Engineer: This site on the ParE toxin of the Olivibacter parDE toxin-antitoxin system sets acidic loop residues beside hydrophobic strands. A binder has to cover the greasy surface without stranding charged groups away from water. Ours is a nanobody.

Target: MRSIKLLERAEKELYASAEWYEEQQKGLSGKFVKRISATLNSVKNSPLLFPIRTGDDIRFAPVKVFPFVIIYWFDQPNDTVYVISIFHTSMAPNYPNKG

Starting binder: EVQLVESGGGVVQPGGSLRLSCVASRITLSSRSMAWYRQTPGNQRDWLATILSNGITFYADSVKGRFTVSRDNAKNTVYLQMNSLRPEDTALYYCRDLRNGYWGQGTLVTVSS

In silico complex, binder last:
Amino acid sequence: MRSIKLLERAEKELYASAEWYEEQQKGLSGKFVKRISATLNSVKNSPLLFPIRTGDDIRFAPVKVFPFVIIYWFDQPNDTVYVISIFHTSMAPNYPNKG
Amino acid sequence: EVQLVESGGGVVQPGGSLRLSCVASRITLSSRSMAWYRQTPGNQRDWLATILSNGITFYADSVKGRFTVSRDNAKNTVYLQMNSLRPEDTALYYCRDLRNGYWGQGTLVTVSS
């Protein structure tokens, strides 16, 4: 069965972004998390659907309504999606380091 | 025929370090995304680290901060530097070519006092 796992960076980004949205408006973090969850489900169901955007193996799944993309890698032997980042699109891309 | 050969495994005490090497024949590793995996008996091969063709790296949470993947294009070699080793790191370690899915034969790492 396919699994989806958030790496530590993505987890921290999700919490930080959700917290920020709740500070802007009560209940907004719940709407944000719902959109993230919907995109994660799309990625889990069809991990090869979204385009490769950098390197030869990293894919971007855009999040509806909120200005975010889910940056992920599909570990085919283990049928597992690893979410590397939940990235705000108004920032320059900041991938995990080259070293 | 394409072969990936891992080396550098051995016996080390907890807290120690090892550097694994993955050398390829008949393919150029500098143009390929490569990954390291490990396997204990009775389990599937767990992903540890990936280095993309453009040099971007990322790691499983279990090894982040302790393991570093790198590439030496001049030697057609990918490395896994393993620091602060723990008994649970004891496993057979494999490199994998992500373009075609080739595996090496593995190199054994034993972390034991």
């Amino acid at each position: 069965m396919r699994s989806i796992k958030l790496l530590e960076r993505a987890e921290k980004e999700l919490y930080a972004s959700a917290e920020w949205y709740e500070e802007q408006q009560k209940g907004l973090s719940g709407k944000f998390v719902k959109r993230i969850s919907a995109t994660l489900n799309s990625v889990k169901n069809s991990p090869l659907l979204f385009p490769i955007r950098t390197g030869d193996d990293i894919r971007f799944a855009p999040v509806k309504v909120f200005p975010f993309v889910i940056i992920y890698w599909f570990d085919q032997p283990n049928d597992t999606v690893y979410v590397i980042s939940i990235f705000h699109t108004s920032m320059a891309p900041n991938y995990p380091n080259k070293g | 025929e394409v072969q990936l050969v891992e080396s550098g495994g051995g016996v080390v005490q907890p807290g120690g370090s090892l550097r694994l090497s993955c050398v390829a024949s008949r393919i150029t590793l500098s143009s390929r995304s490569m990954a390291w995996y490990r396997q204990t008996p009775g389990n599937q091969r767990d992903w540890l680290a990936t280095i993309l063709s453009n040099g971007i790296t990322f790691y499983a949470d279990s090894v982040k901060g302790r393991f570093t993947v790198s590439r030496d294009n001049a030697k057609n070699t990918v490395y896994l530097q393993m620091n602060s080793l723990r008994p649970e790191d004891t496993a057979l370690y494999y490199c994998r070519d992500l373009r075609n899915g080739y595996w090496g034969q593995g190199t054994l790492v034993t972390v034991s006092s």

Analyst: Every structure and binding outcome here is computed rather than measured. Numbering is sequential along each chain, not by an antibody scheme.

Engineer: Binder Ser33, in CDR1, hydrogen-bonds to target Asp56. Is binding preserved in the Ser33→Ala mutant?

Analyst: No, predicted binding is greatly reduced, and no reliable pose emerges. Alanine lacks the hydroxyl, which probably anchors CDR1 to the acidic loop.

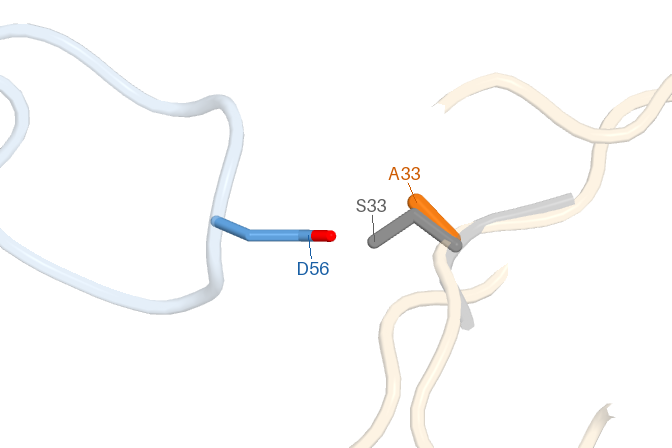
Ser33→Ala laid onto the starting pose, with the old side chain gray, the new one orange and target Asp56 blue. Dashes in these pictures mark polar contacts in a single prediction; only those that persist from model to model count as bonds in the text.

Engineer: Can Ser33→Asp, replacing that same partner of target Asp56, be regarded as beneficial?

Analyst: No, it is predicted to be highly detrimental. The binder's placement is again uncertain, plausibly because a carboxylate repels target Asp56 and Asp57.

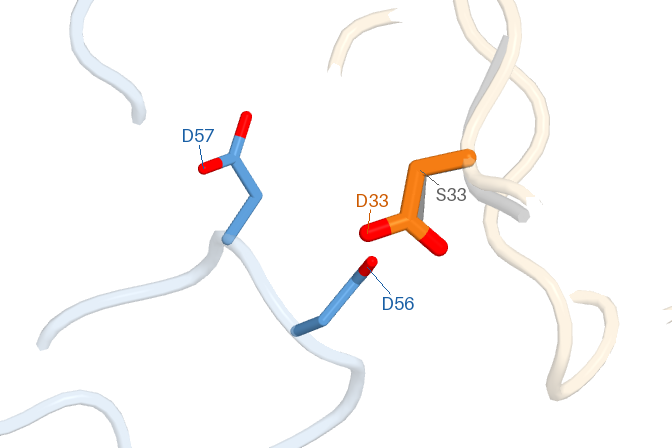
Ser33→Asp laid onto the starting pose, beside target Asp56 and Asp57.

Engineer: Binder Leu52, in CDR2, rests against target Ile58. Does Leu52→Asn make it bind better?

Analyst: Yes, predicted binding goes up sharply. Asn52 hydrogen-bonds to target Asp57 and the Thr54 backbone. Binder Ser33 trades its bond to the Asp56 side chain for bonds to that residue's backbone and to Asp57. An amide seems to suit this polar loop better than leucine does. This mutant becomes the parent, the design that further substitutions build on.

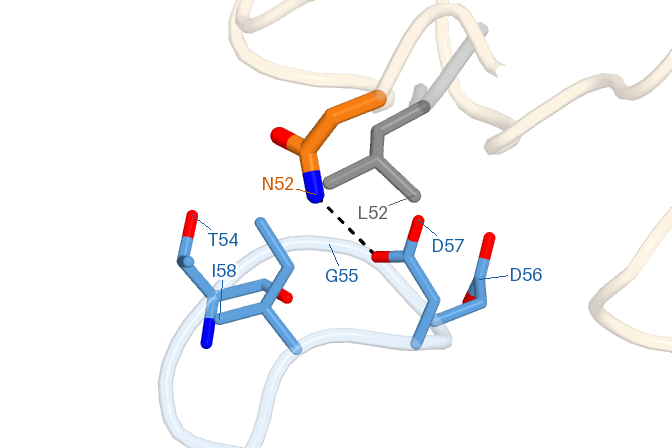
Leu52→Asn with target residues Thr54 through Ile58.

Engineer: Binder Ile56, in CDR2, now lies against target Ile58. With Ile56→Arg, would the binder hold on more firmly?

Analyst: No, far less firmly in the prediction, with no dependable pose. A flexible, charged side chain may be a poor match for that hydrophobic spot.

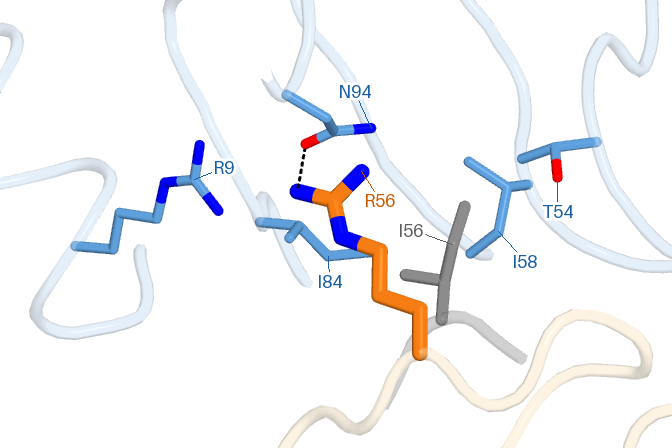
Ile56→Arg with target Arg9, Thr54, Ile58, Ile84 and Asn94.

Engineer: Binder Ser33 bonds to target Asp56 and Asp57, and Arg99 in CDR3 forms a salt bridge with Asp56. True or false: with Ser33→Ile + Arg99→Ile, binding falls short of the parent's.

Analyst: True, it is predicted to bind far less well, and its position is unresolved. Both substitutions take polar partners from the acidic loop, a likely cost that cannot be divided between them.

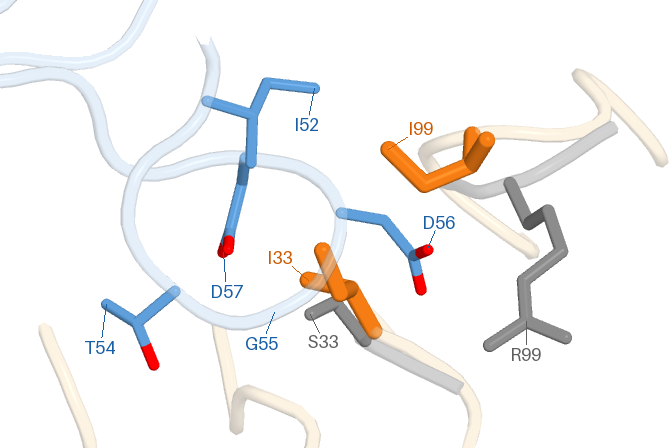
Ser33→Ile + Arg99→Ile laid onto the parent's pose, near target Thr54 through Asp57.

Engineer: Binder Asn54, in CDR2, hydrogen-bonds to target Thr54. Is binding preserved with Asn54→His?

Analyst: No, modelled binding is much reduced. Histidine touches the threonine but makes no hydrogen bond, suggesting that contact alone is not enough here.

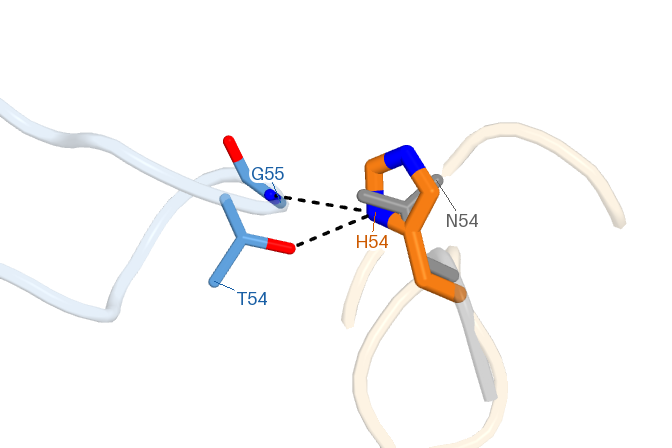
Asn54→His beside target Thr54 and Gly55.

Engineer: Can Ile56→Trp, at the binder position touching target Ile58, be regarded as beneficial?

Analyst: Yes, it is predicted to be beneficial. Trp56 spreads across target Thr54, Ile58, Phe60, Tyr95, Pro96 and Asn97, while binder Thr57 gains backbone-to-backbone bonds with target Asn97 and Gly99. The broad ring probably fills a hydrophobic recess and steadies the target's tail. This is the new parent.

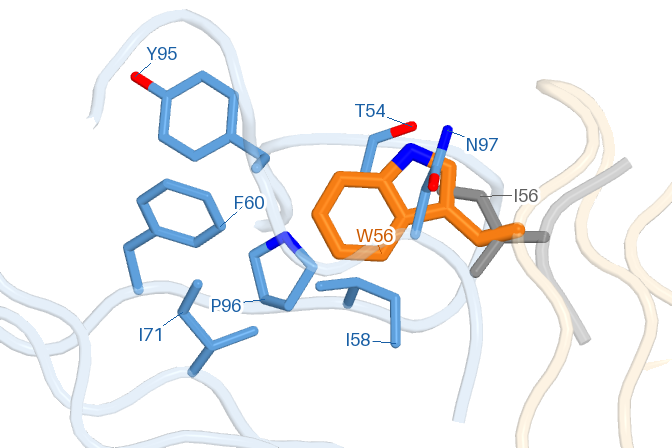
Ile56→Trp among target Thr54, Ile58, Phe60, Ile71 and Tyr95 through Asn97.

Engineer: In CDR2, Thr57 makes those backbone bonds, and Phe58 contacts target Ile58, Ile84 and Gly99. Would Thr57→Tyr + Phe58→Tyr give a firmer hold?

Analyst: Yes, a firmer hold is expected, and both carry forward. Tyr57 keeps the backbone bonds and leans on target Lys98. Tyr58 contacts target Ile58, Trp73 and Ile84 and hydrogen-bonds to Asp57. Either the added packing or the new bond could explain the gain.

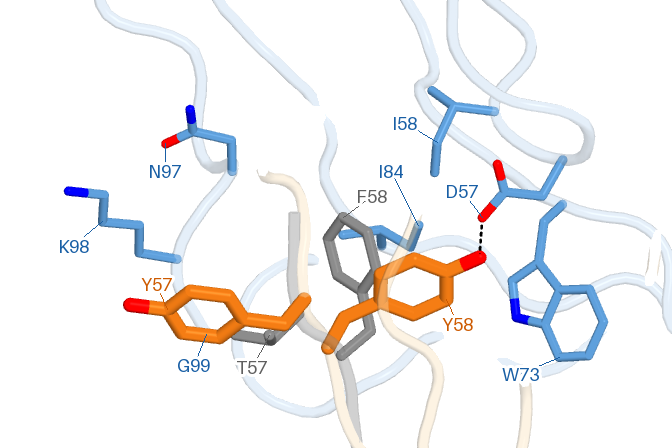
Thr57→Tyr + Phe58→Tyr with target Asp57, Ile58, Trp73, Ile84 and Asn97 through Gly99.

Engineer: Binder Asn54 still bonds to target Thr54. True or false: with Asn54→Asp, binding falls short of the parent's.

Analyst: False; it is predicted to bind about as well. Aspartate keeps that bond and adds one to the target's Gly55 backbone. Set against histidine, this suggests that a short hydrogen-bonding side chain is what matters. The parent keeps asparagine.

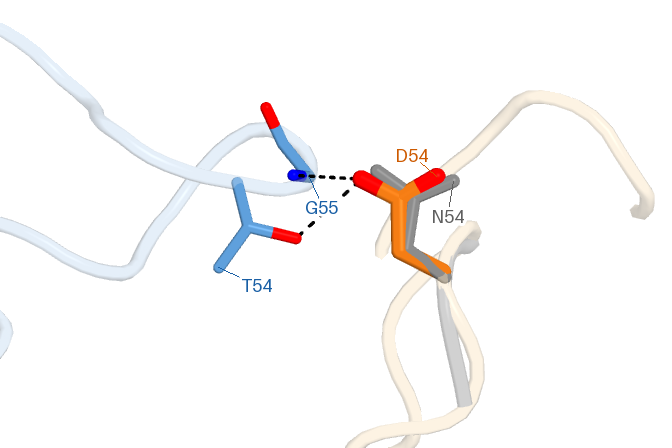
Asn54→Asp beside target Thr54 and Gly55.

Engineer: Binder Arg96, in CDR3, sits against target Pro77. Is binding preserved with Arg96→Tyr?

Analyst: Yes, essentially preserved in the prediction. Tyrosine covers the same proline, so this contact seems to need surface more than charge. The parent is unchanged.

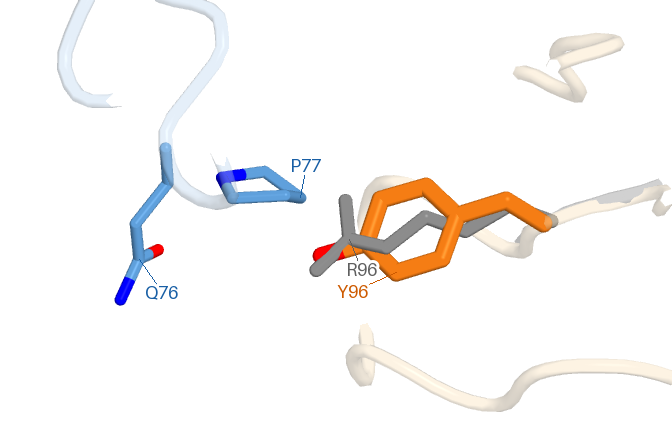
Arg96→Tyr beside target Gln76 and Pro77.

Engineer: Binder Tyr58 bonds to target Asp57 and covers Ile58, Trp73 and Ile84, while binder Arg99 pairs with target Asp56. Is Tyr58→Arg + Arg99→Ile beneficial?

Analyst: No, it is computed to be severely detrimental, leaving no trustworthy pose. Losing the aromatic packing, the salt bridge or both could be responsible.

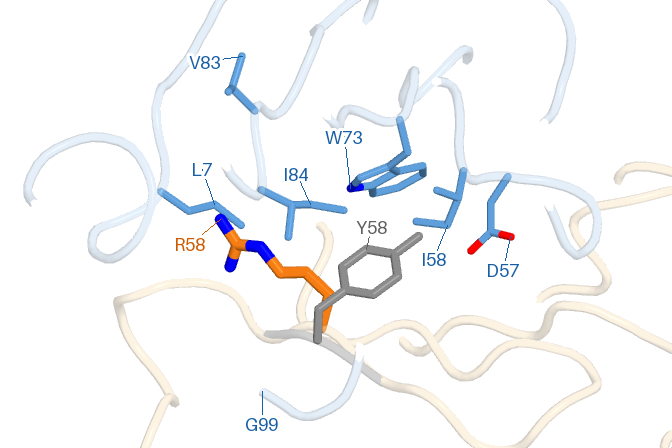
Tyr58→Arg laid onto the parent's pose, near target Asp57, Ile58, Trp73 and Ile84.

Engineer: Binder Arg32, in CDR1, only grazes target Asp56. Does Arg32→Lys improve binding?

Analyst: No, predicted binding stays about the same, and the parent stands. Lysine is just as peripheral and carries the same charge, which probably explains the indifference.

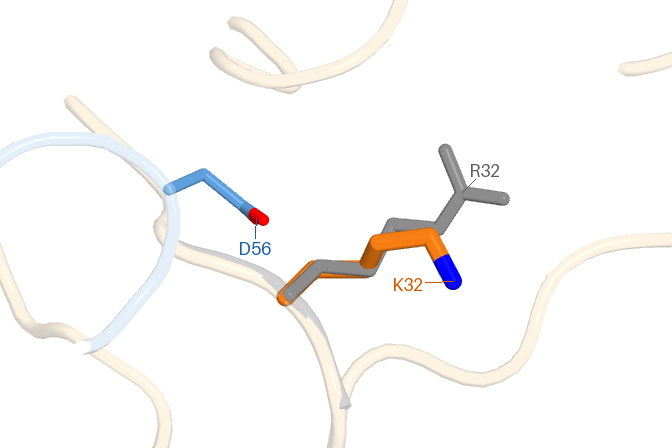
Arg32→Lys near target Asp56.

Engineer: Binder Ser33 nestles against target Asp56 and Asp57, bonding to both. With Ser33→Ile alone, would the binder hold on more firmly?

Analyst: No, far less firmly by prediction, and the complex cannot be placed with confidence. Alanine, aspartate and isoleucine all fare badly, so the position appears to need a small hydrogen-bond donor. This substitution might also account for the earlier Ser33→Ile + Arg99→Ile result, leaving the importance of Arg99 unsettled.

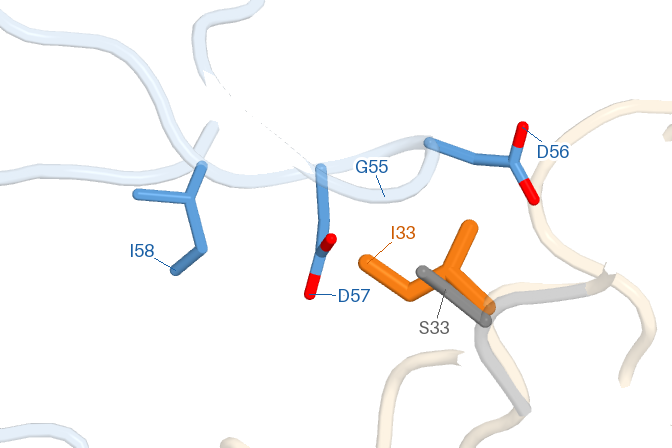
Ser33→Ile laid onto the parent's pose, beside target Gly55 through Ile58.

Engineer: In CDR2, Gly55 brushes target Asn97, and Trp56 spans the patch around target Phe60 and Tyr95. True or false: with Gly55→Thr + Trp56→Asn, binding falls short of the parent's.

Analyst: True, modelled binding is far weaker. Thr55 makes no lasting contact, Asn56 hardly reaches target Thr54, and binder Tyr57 loses its backbone bond to Asn97. Removing the ring is a likely cause, though replacing glycine could also strain the turn.

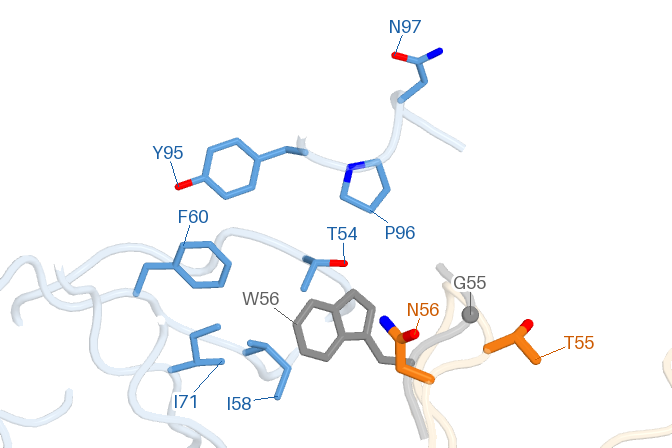
Gly55→Thr + Trp56→Asn with target Thr54, Ile58, Phe60, Ile71 and Tyr95 through Asn97.

Engineer: Also in CDR2, Thr50 skims target Asp57 and Trp73, and Asn52 bonds to Asp57. Is binding preserved with Thr50→Ile + Asn52→Gln?

Analyst: No, predicted binding is reduced. Ile50 presses against Asp57 and Trp73, and Gln52 bonds to target Thr54 and Asp57, but binder Trp56 loses touch with target Ile71 and Pro96. The contacts don't clearly explain the drop, though the extra bulk may shift CDR2.

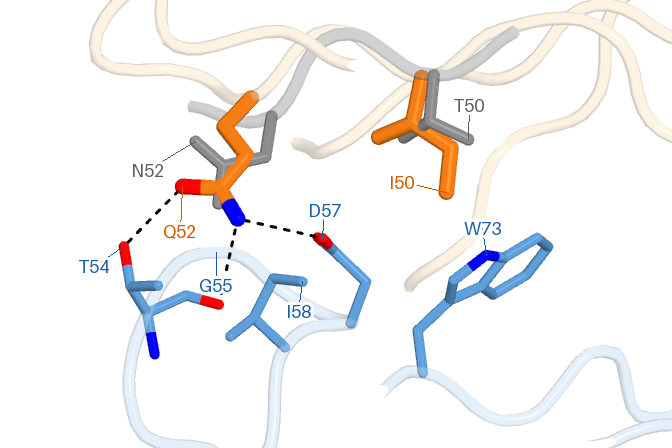
Thr50→Ile + Asn52→Gln with target Thr54, Gly55, Asp57, Ile58 and Trp73.

Engineer: Binder Trp56 reaches from target Ile58 and Phe60 to the tail. Can Trp56→Ser be regarded as beneficial?

Analyst: No, it is predicted to be strongly detrimental. Serine scarcely meets target Tyr95 and Asn97, and binder Tyr57 loses its backbone bonds to Asn97 and Gly99. With binder Gly55 intact, this supports the idea that the ring holds the tail in place.

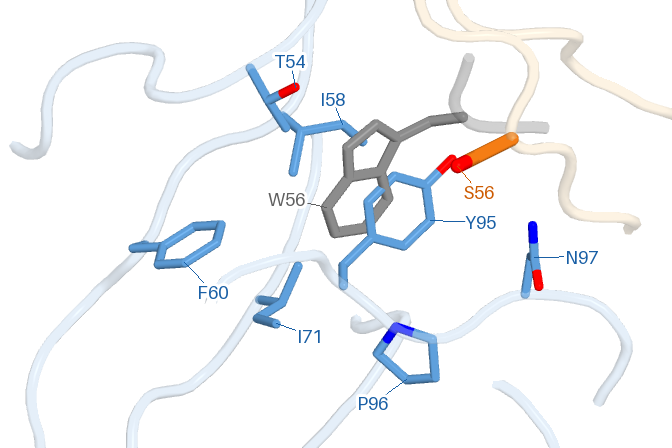
Trp56→Ser among target Thr54, Ile58, Phe60, Ile71 and Tyr95 through Asn97.

Engineer: Binder Ser53, in CDR2, makes glancing contact with target Gly55, while binder Tyr58 bonds to target Asp57 and covers Ile58, Trp73 and Ile84. Does Ser53→Leu + Tyr58→Phe improve binding?

Analyst: No, it is expected to bind worse. Leu53 rests on target Gly55 and Phe58 keeps the ring's packing, but Asp57 loses its bonds to binder positions 58 and 33. That suggests the tyrosine hydroxyl helps, although leucine may share the blame.

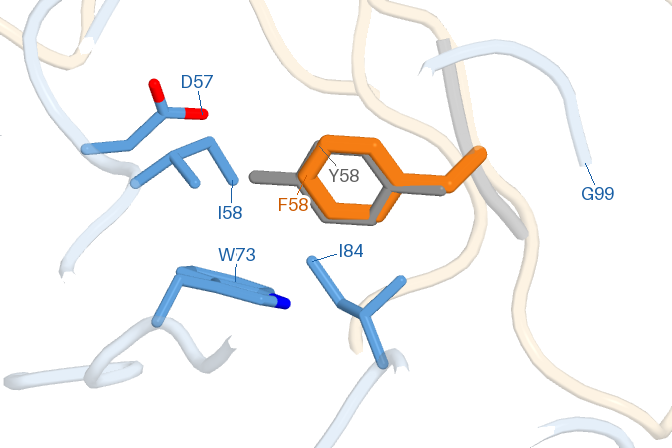
Tyr58→Phe with target Asp57, Ile58, Trp73, Ile84 and Gly99.

Engineer: Which design comes out best overall?

Analyst: The one carrying Leu52→Asn + Ile56→Trp + Thr57→Tyr + Phe58→Tyr. It is predicted to bind far better than the start, with a confidently modelled interface.

Its sequence: EVQLVESGGGVVQPGGSLRLSCVASRITLSSRSMAWYRQTPGNQRDWLATINSNGWYYYADSVKGRFTVSRDNAKNTVYLQMNSLRPEDTALYYCRDLRNGYWGQGTLVTVSS

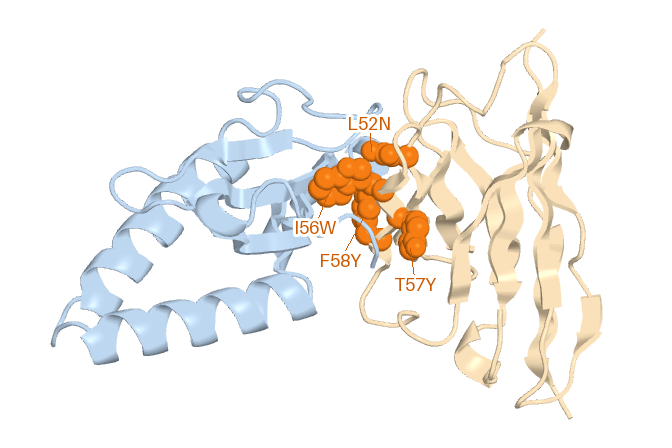
The whole final complex, with the target pale blue, the binder pale orange and the side chains that differ from the start as orange spheres.

Engineer: What does this target want from a binder?

Analyst: Along the target's acidic loop, the predictions favor compact hydrogen-bonding side chains: serine at binder position 33, asparagine at 52, and asparagine or aspartate at 54. Over the hydrophobic patch and tail, they favor tryptophan at 56 and, as a pair, tyrosines at 57 and 58. Binder Arg99 supplies a salt bridge, and framework Tyr37, Trp47 and Trp103 extend the interface, though none is tested alone. Position 32 tolerates lysine, and 96 tolerates tyrosine.

The predictions argue against replacing Ser33, putting histidine at 54, or putting arginine or a small polar residue at 56. They also disfavor enlarging 50 and 52 together, even though that adds contacts locally.